User: An aspartate in a loop of the target, a DUF4180 domain-containing protein from Labedella, meets both CDR1 and CDR2 of this nanobody.

Target: MESITYGENTVLLVDELGGALSTPDDATTLLEAAFSEHATVVAVPVGRFDPLFFDLSTGFAGEFLQKFVTYRIAIAIVGDISETIAGSAALSAFVVESNRGAHVWFVPDVSAIESLVGRLDPR

Starting nanobody: QVQLQESGGGLVQAGGSLRLSCAASGTILSINSKGWYRQAPGKERELVAGILISGSTVYADSVKGRFTISRDNAKNTVYLQMNSLKPEDTAVYYCAVIRSSRGGGYKLYYYWGQGTQVTVSS

Predicted starting complex, target first:
């Protein structure tokens, strides 16, 4: 995994290729890597998730993302889910609300994270 | 190209059972997220049951304990056993496969079957 830095914030970049992220243990593994690299943000390509992550009725998103909130590390979900959002009012509302905050961001690409890191608490 | 063919729908009395099948070609179900969705008139299409790439299963609360999703990887087929059917289960049922875009997974695609009607009479 590579990283990039925006001021005082280090973003851990999760590799595009790899096994599907589908359990709370997978979130813990990413958080351990983030702590080891002193990252404040973990950027995850959308295709690294099991696609049922984006169906909120599965409970996956809630369980997975709560780990990041708990440990105060932001997660950026990188990619285009516009067709999935269009088919789900619940997911659309979740994305809008998440993007207004400082914990979970749905962004089109990694470069969009630069403008969001200013929302993070001082370390 | 991905093709999904549902079968097993029909008319059944409340309390009855049906088993839906979805045969896939042009994709390997064991390496993809897949499941069953349903859509009643005037409602959004909703997940009924799914099998994750890991093999774990998920269910909508409204069907939990009554429906069972399973797969046969050798036949590239996914099943939905529906027991204790209720009139509110009446819908078109769709088999779905969800894949990421080629070249890194930055876009998600749903592939749908044509659907099979399930009608539960009181």
């Amino acid at each position: 995994m590579e990283s990039i830095t925006y001021g005082e914030n280090t973003v851990l970049l999760v590799d595009e290729l790899g096994g599907a992220l589908s359990t709370p243990d997978d979130a813990t593994t990413l958080l351990e890597a983030a702590f080891s690299e002193h990252a404040t943000v973990v950027a995850v390509p959308v295709g690294r998730f099991d696609p049922l992550f984006f169906d909120l009725s599965t409970g996956f998103a809630g369980e997975f993302l709560q780990k990041f909130v708990t440990y105060r590390i932001a997660i950026a979900i990188v990619g285009d889910i516009s067709e999935t959002i269009a088919g789900s009012a619940a997911l659309s509302a979740f994305v809008v609300e998440s993007n207004r905050g400082a914990h979970v961001w749905f962004v089109p690409d990694v470069s969009a994270i630069e403008s969001l890191v200013g929302r993070l608490d001082p370390r | 190209q991905v093709q999904l063919q549902e079968s097993g729908g029909g008319l059944v009395q409340a309390g009855g059972s049906l088993r839906l099948s979805c045969a896939a070609s042009g994709t390997i179900l064991s390496i993809n997220s897949k499941g069953w969705y349903r859509q009643a008139p005037g409602k959004e299409r909703e997940l009924v049951a799914g099998i994750l790439i890991s093999g774990s299963t998920v269910y909508a609360d409204s069907v939990k304990g009554r429906f069972t999703i399973s797969r046969d990887n050798a036949k590239n087929t996914v099943y939905l056993q529906m027991n204790s059917l209720k009139p509110e289960d009446t819908a078109v049922y769709y088999c779905a496969v969800i894949r990421s875009s080629r070249g890194g997974g930055y876009k998600l695609y749903y592939y749908w079957g044509q659907g099979t009607q399930v009608t539960v009479s009181s």

Numbering each chain sequentially, how do they fit together?

Reply: That aspartate, target Asp50, hydrogen-bonds to binder Ser33 and the backbone of binder Ile53, while CDR3 reaches target Val46, Pro51 and Phe54. These structures are computed, and every verdict on binding is a prediction drawn from the modelled interface rather than a measurement.

User: In CDR2, p.Ile53Asn replaces a side chain resting on target Ala20. Does the mutant at least match the parent, the best design so far?

Reply: No, it is predicted to fall short. No reliable pose emerges, so the cause is uncertain, but polar asparagine may be a poor partner for alanine's methyl group.

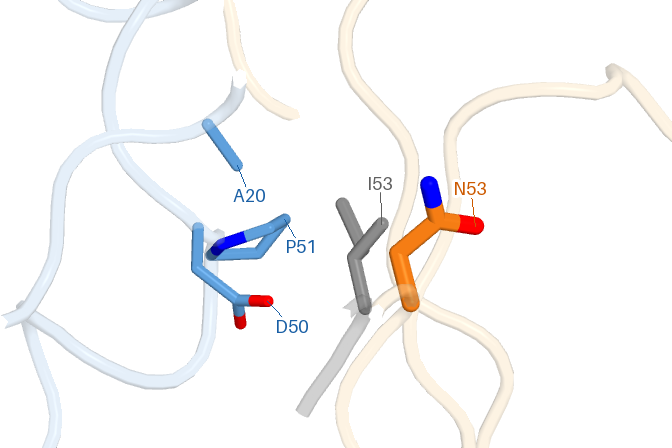
The p.Ile53Asn site, with the old side chain gray, the new one orange, and target Ala20, Asp50 and Pro51 blue. Here and below, any dashes link polar atoms that lie close in one sampled model; a bond that most other predictions lack is treated as absent in the text.

User: Gly103 in CDR3 only grazes target Glu16. What is the net effect of p.Gly103Asn?

Reply: A gain in predicted binding, making this the parent. Asparagine lies against target Leu17, probably supplying contact that glycine, with no side chain, cannot.

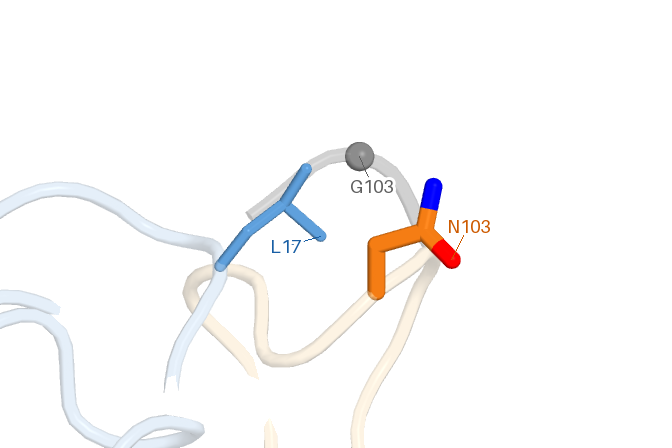
The p.Gly103Asn site beside target Leu17.

User: Ser100 in CDR3 just brushes target Gly47. Is p.Ser100Leu bad news?

Reply: No, it is very good news for predicted binding, and this mutant becomes the parent. Leucine meets target Val46, Pro51 and Phe54, and burying that hydrophobic patch likely drives the gain. The pose also shifts: binder Ser33 moves from target Pro51 to Leu52, and binder Leu47, in the framework, trades target Leu52 and Asp55 for Ser57 and Thr58.

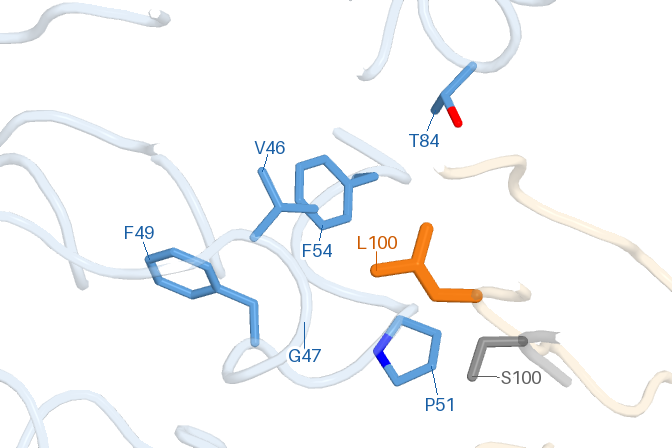
The p.Ser100Leu site with target Val46, Gly47, Pro51 and Phe54.

User: Ser33 in CDR1 hydrogen-bonds to target Asp50 and touches target Leu52. Does p.Ser33Met clear the parent's bar?

Reply: No, the prediction puts it far below, without a dependable pose. Methionine lacks the hydroxyl that bonds to the aspartate and may be too long for the space.

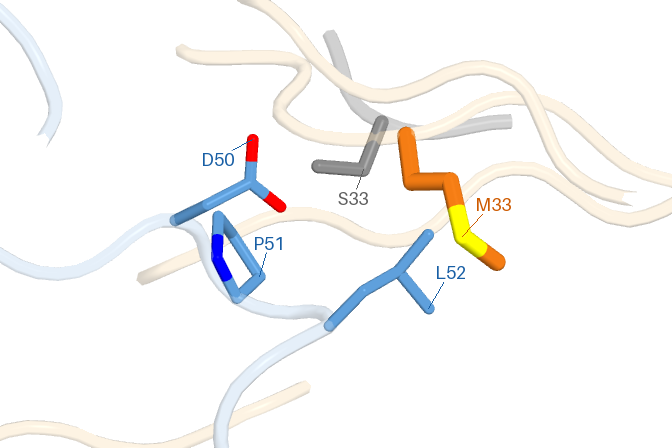
The p.Ser33Met site with target Asp50, Pro51 and Leu52.

User: Binder Leu100 covers target Val46, Pro51 and Phe54. What does p.Leu100Thr do on balance?

Reply: It brings a large predicted loss. Threonine touches target Gly47 instead, and the pose shifts, returning binder Leu47 to its earlier partners. This shorter, partly polar side chain apparently cannot span the patch.

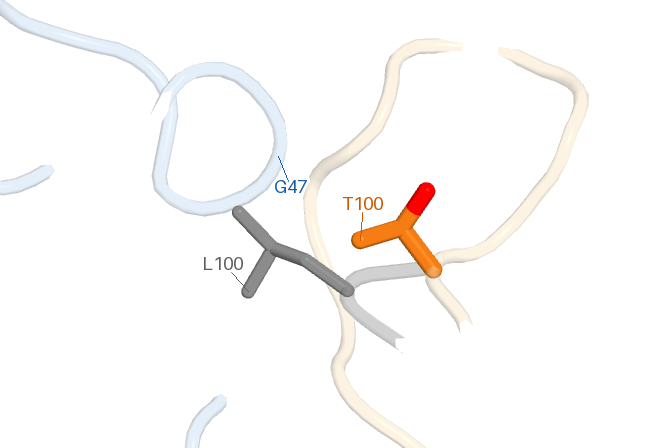
The p.Leu100Thr site beside target Gly47.

User: Does replacing that same patch-covering leucine through p.Leu100Arg hurt?

Reply: Yes, predicted binding suffers badly, and no trustworthy pose appears. Arginine has the length, but its charge is probably costly to bury among nonpolar groups.

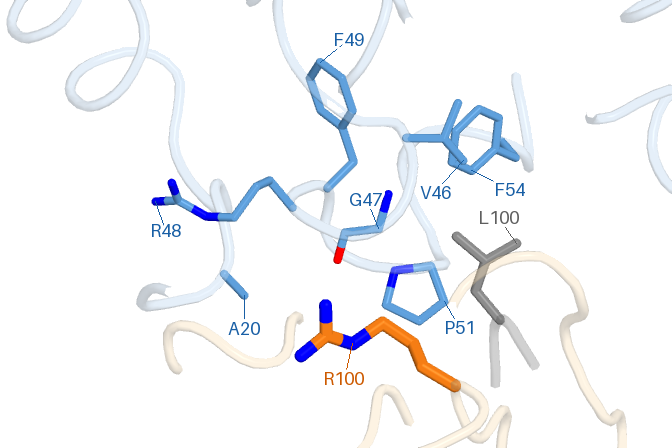
The p.Leu100Arg site with target Val46, Arg48, Pro51 and Phe54.

User: Tyr106 in CDR3 now rests on target Val46 and Gly47, while its backbone hydrogen-bonds to target Thr84 and the backbone of target Asp80. Is p.Tyr106His at least as good?

Reply: No, it is predicted to be much worse. Histidine keeps those hydrogen bonds and target Val46 but loses Gly47, while binder Leu100 loses touch with Val46. A smaller, more polar ring probably covers this surface less well.

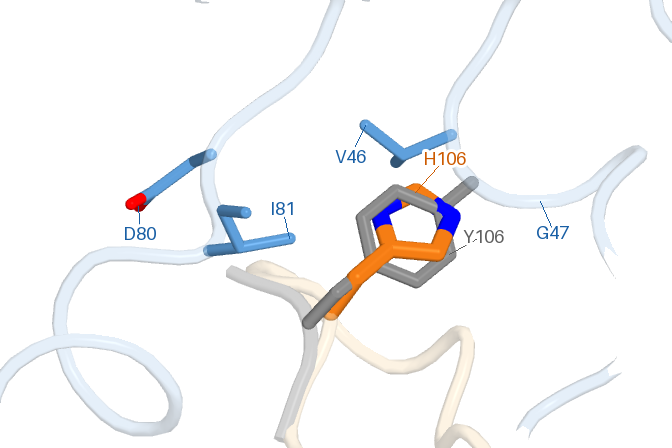
The p.Tyr106His site with target Val46, Gly47, Asp80 and Ile81.

User: What is the net result of p.Tyr106Gly, which removes the ring lying on target Val46 and Gly47?

Reply: A steep drop in computed binding, with no convincing pose. Glycine offers no side-chain contact and may also loosen the loop.

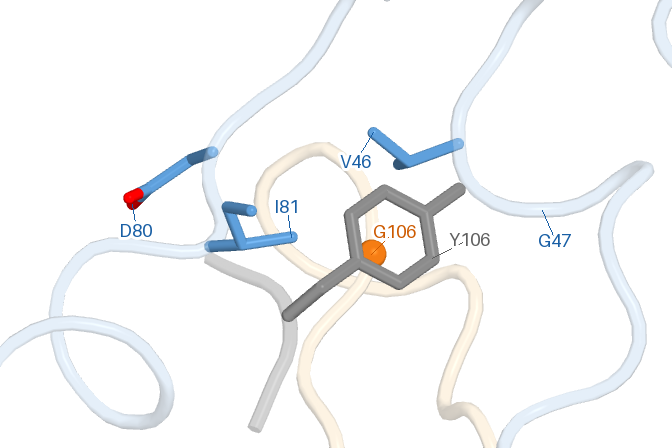
The p.Tyr106Gly site with target Val46, Gly47, Asp80 and Ile81.

User: Binder Ile53 now touches target Ala20 and Asp50, and its backbone hydrogen-bonds to target Ser22 and Asp50. Is p.Ile53Tyr bad news?

Reply: Yes, very bad news in the prediction. Tyrosine retains these contacts and adds target Pro51, so contacts alone do not explain the loss. Taken with the asparagine mutant, it hints at a preference for a compact aliphatic side chain.

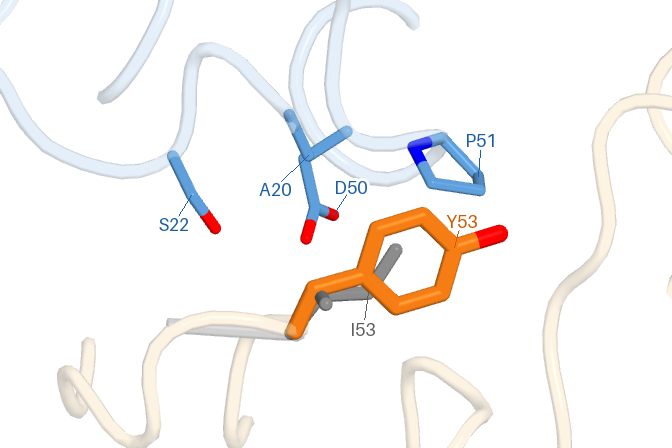
The p.Ile53Tyr site with target Ala20, Ser22, Asp50 and Pro51.

User: Ser54 in CDR2 hydrogen-bonds to target Ser22 through both hydroxyl and backbone. Does p.Ser54Asp measure up to the parent?

Reply: No, its predicted binding falls far short. Those bonds vanish, and the new carboxylate sits near target Asp26, where like charges probably repel. Binder Leu108 also loses target Phe54.

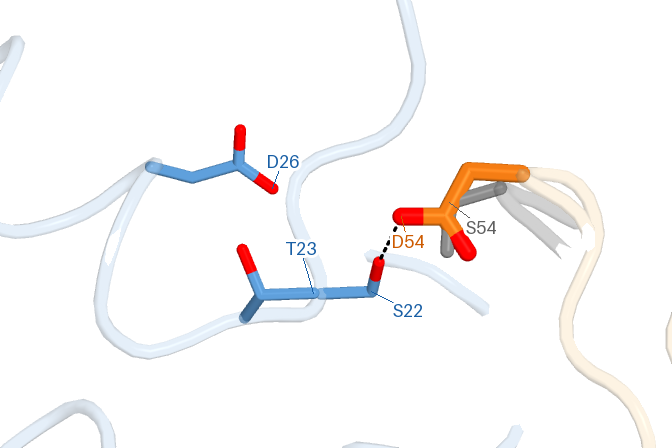
The p.Ser54Asp site with target Ser22, Thr23 and Asp26.

User: Back at binder Ser33, bonded to target Asp50 and touching target Leu52, what is the overall effect of p.Ser33Asn?

Reply: A heavy loss in expected binding, and the pose is uncertain. Asparagine can donate hydrogen bonds yet fares poorly, as methionine does, suggesting that serine's small size matters.

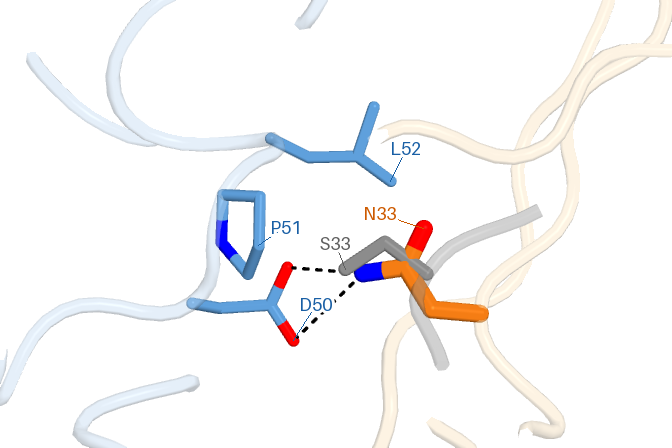
The p.Ser33Asn site with target Asp50, Pro51 and Leu52.

User: The binder's own Leu52, in CDR2, nestles among target Ser22, Asp50, Leu52 and Phe60. Is p.Leu52Tyr a setback?

Reply: Yes, modelled binding weakens. Tyrosine keeps the same partners, but binder Ile53 no longer rests against target Asp50, and binder Ser54 loses its bond to the backbone of target Ser22. The bulkier ring may nudge its neighbours aside.

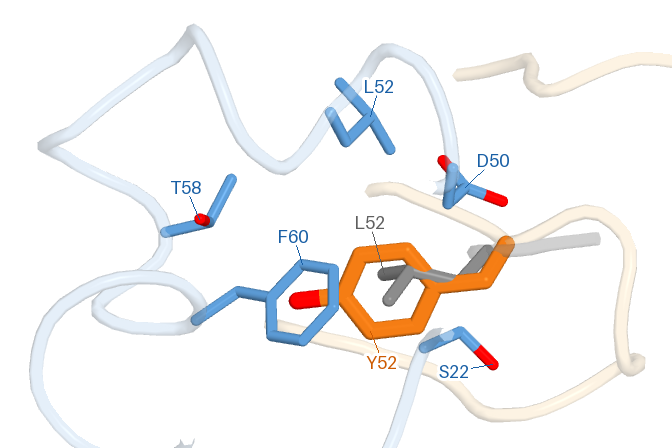
The p.Leu52Tyr site with target Ser22, Asp50, Leu52 and Phe60.

User: Returning to binder Tyr106, over target Val46 and Gly47, does p.Tyr106Trp clear the bar?

Reply: Yes, it is predicted to surpass the parent, and takes its place. Tryptophan keeps the same contacts and backbone bonds, while binder Ser33 regains target Pro51. The contacts explain little, but alongside histidine and glycine, this suggests that a broad aromatic face suits the surface.

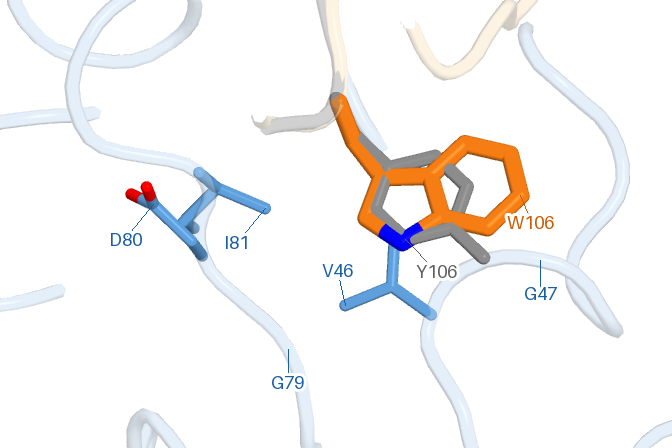
The p.Tyr106Trp site with target Val46, Gly47, Gly79, Asp80 and Ile81.

User: Leu108 in CDR3 lies against target Pro51 and Phe54, its backbone bonded to target Thr84. What is the net effect of p.Leu108Ile?

Reply: A predicted loss. Isoleucine keeps target Phe54 and the bond, but leans on Thr84 instead of Pro51, and the CDR2 backbone loses its bonds to target Ser22. Branching nearer the backbone may change how the nanobody sits.

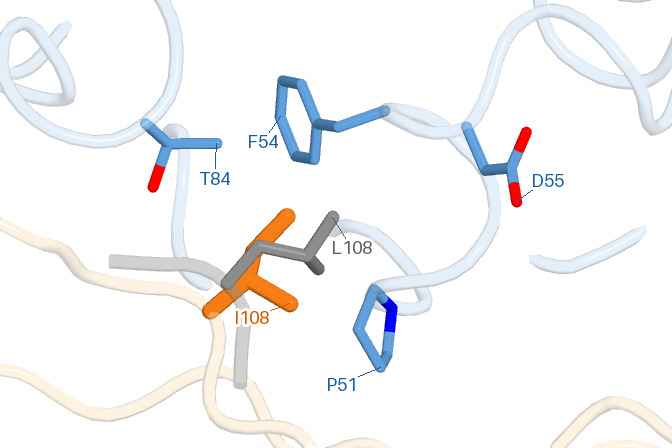
The p.Leu108Ile site with target Pro51, Phe54 and Thr84.

User: With binder Trp106 present, Leu100 still covers target Val46, Pro51 and Phe54. Is p.Leu100Thr bad news in this parent?

Reply: Yes, predicted binding is again far weaker. Threonine gives up the patch for target Gly47, and tryptophan apparently cannot compensate.

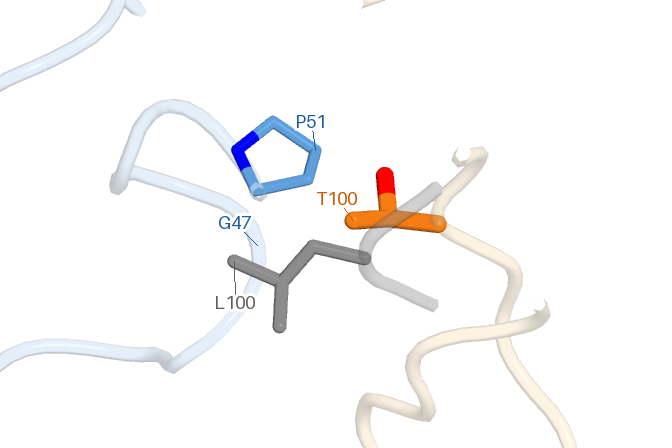
The p.Leu100Thr site with target Gly47 and Pro51.

User: Which design comes out best, and what does this target want?

Reply: The best carries p.Ser100Leu, p.Gly103Asn and p.Tyr106Trp. It has a confidently modelled interface and is predicted to bind far better than the starting nanobody.

Final nanobody: QVQLQESGGGLVQAGGSLRLSCAASGTILSINSKGWYRQAPGKERELVAGILISGSTVYADSVKGRFTISRDNAKNTVYLQMNSLKPEDTAVYYCAVIRLSRNGGWKLYYYWGQGTQVTVSS

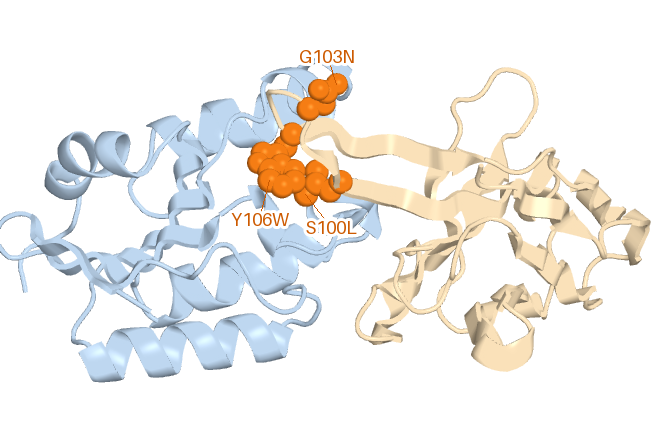
The whole complex, with the target pale blue, the binder pale orange, and side chains that differ from the start as orange spheres.

In CDR3, the predictions favor leucines at 100 and 108 over the hydrophobic patch around target Pro51 and Phe54, a large aromatic at 106, and asparagine over glycine at 103. Around target Asp50 and Ser22, they favor small, hydrogen-bonding serines at binder positions 33 and 54, with aliphatic leucine at 52 and isoleucine at 53.

On the binder, they argue against short polar or charged residues at 100, shrinking 106, isoleucine at 108, enlarging 33, tyrosine at 52 or 53, asparagine at 53, and a negative charge at 54, near target Asp26.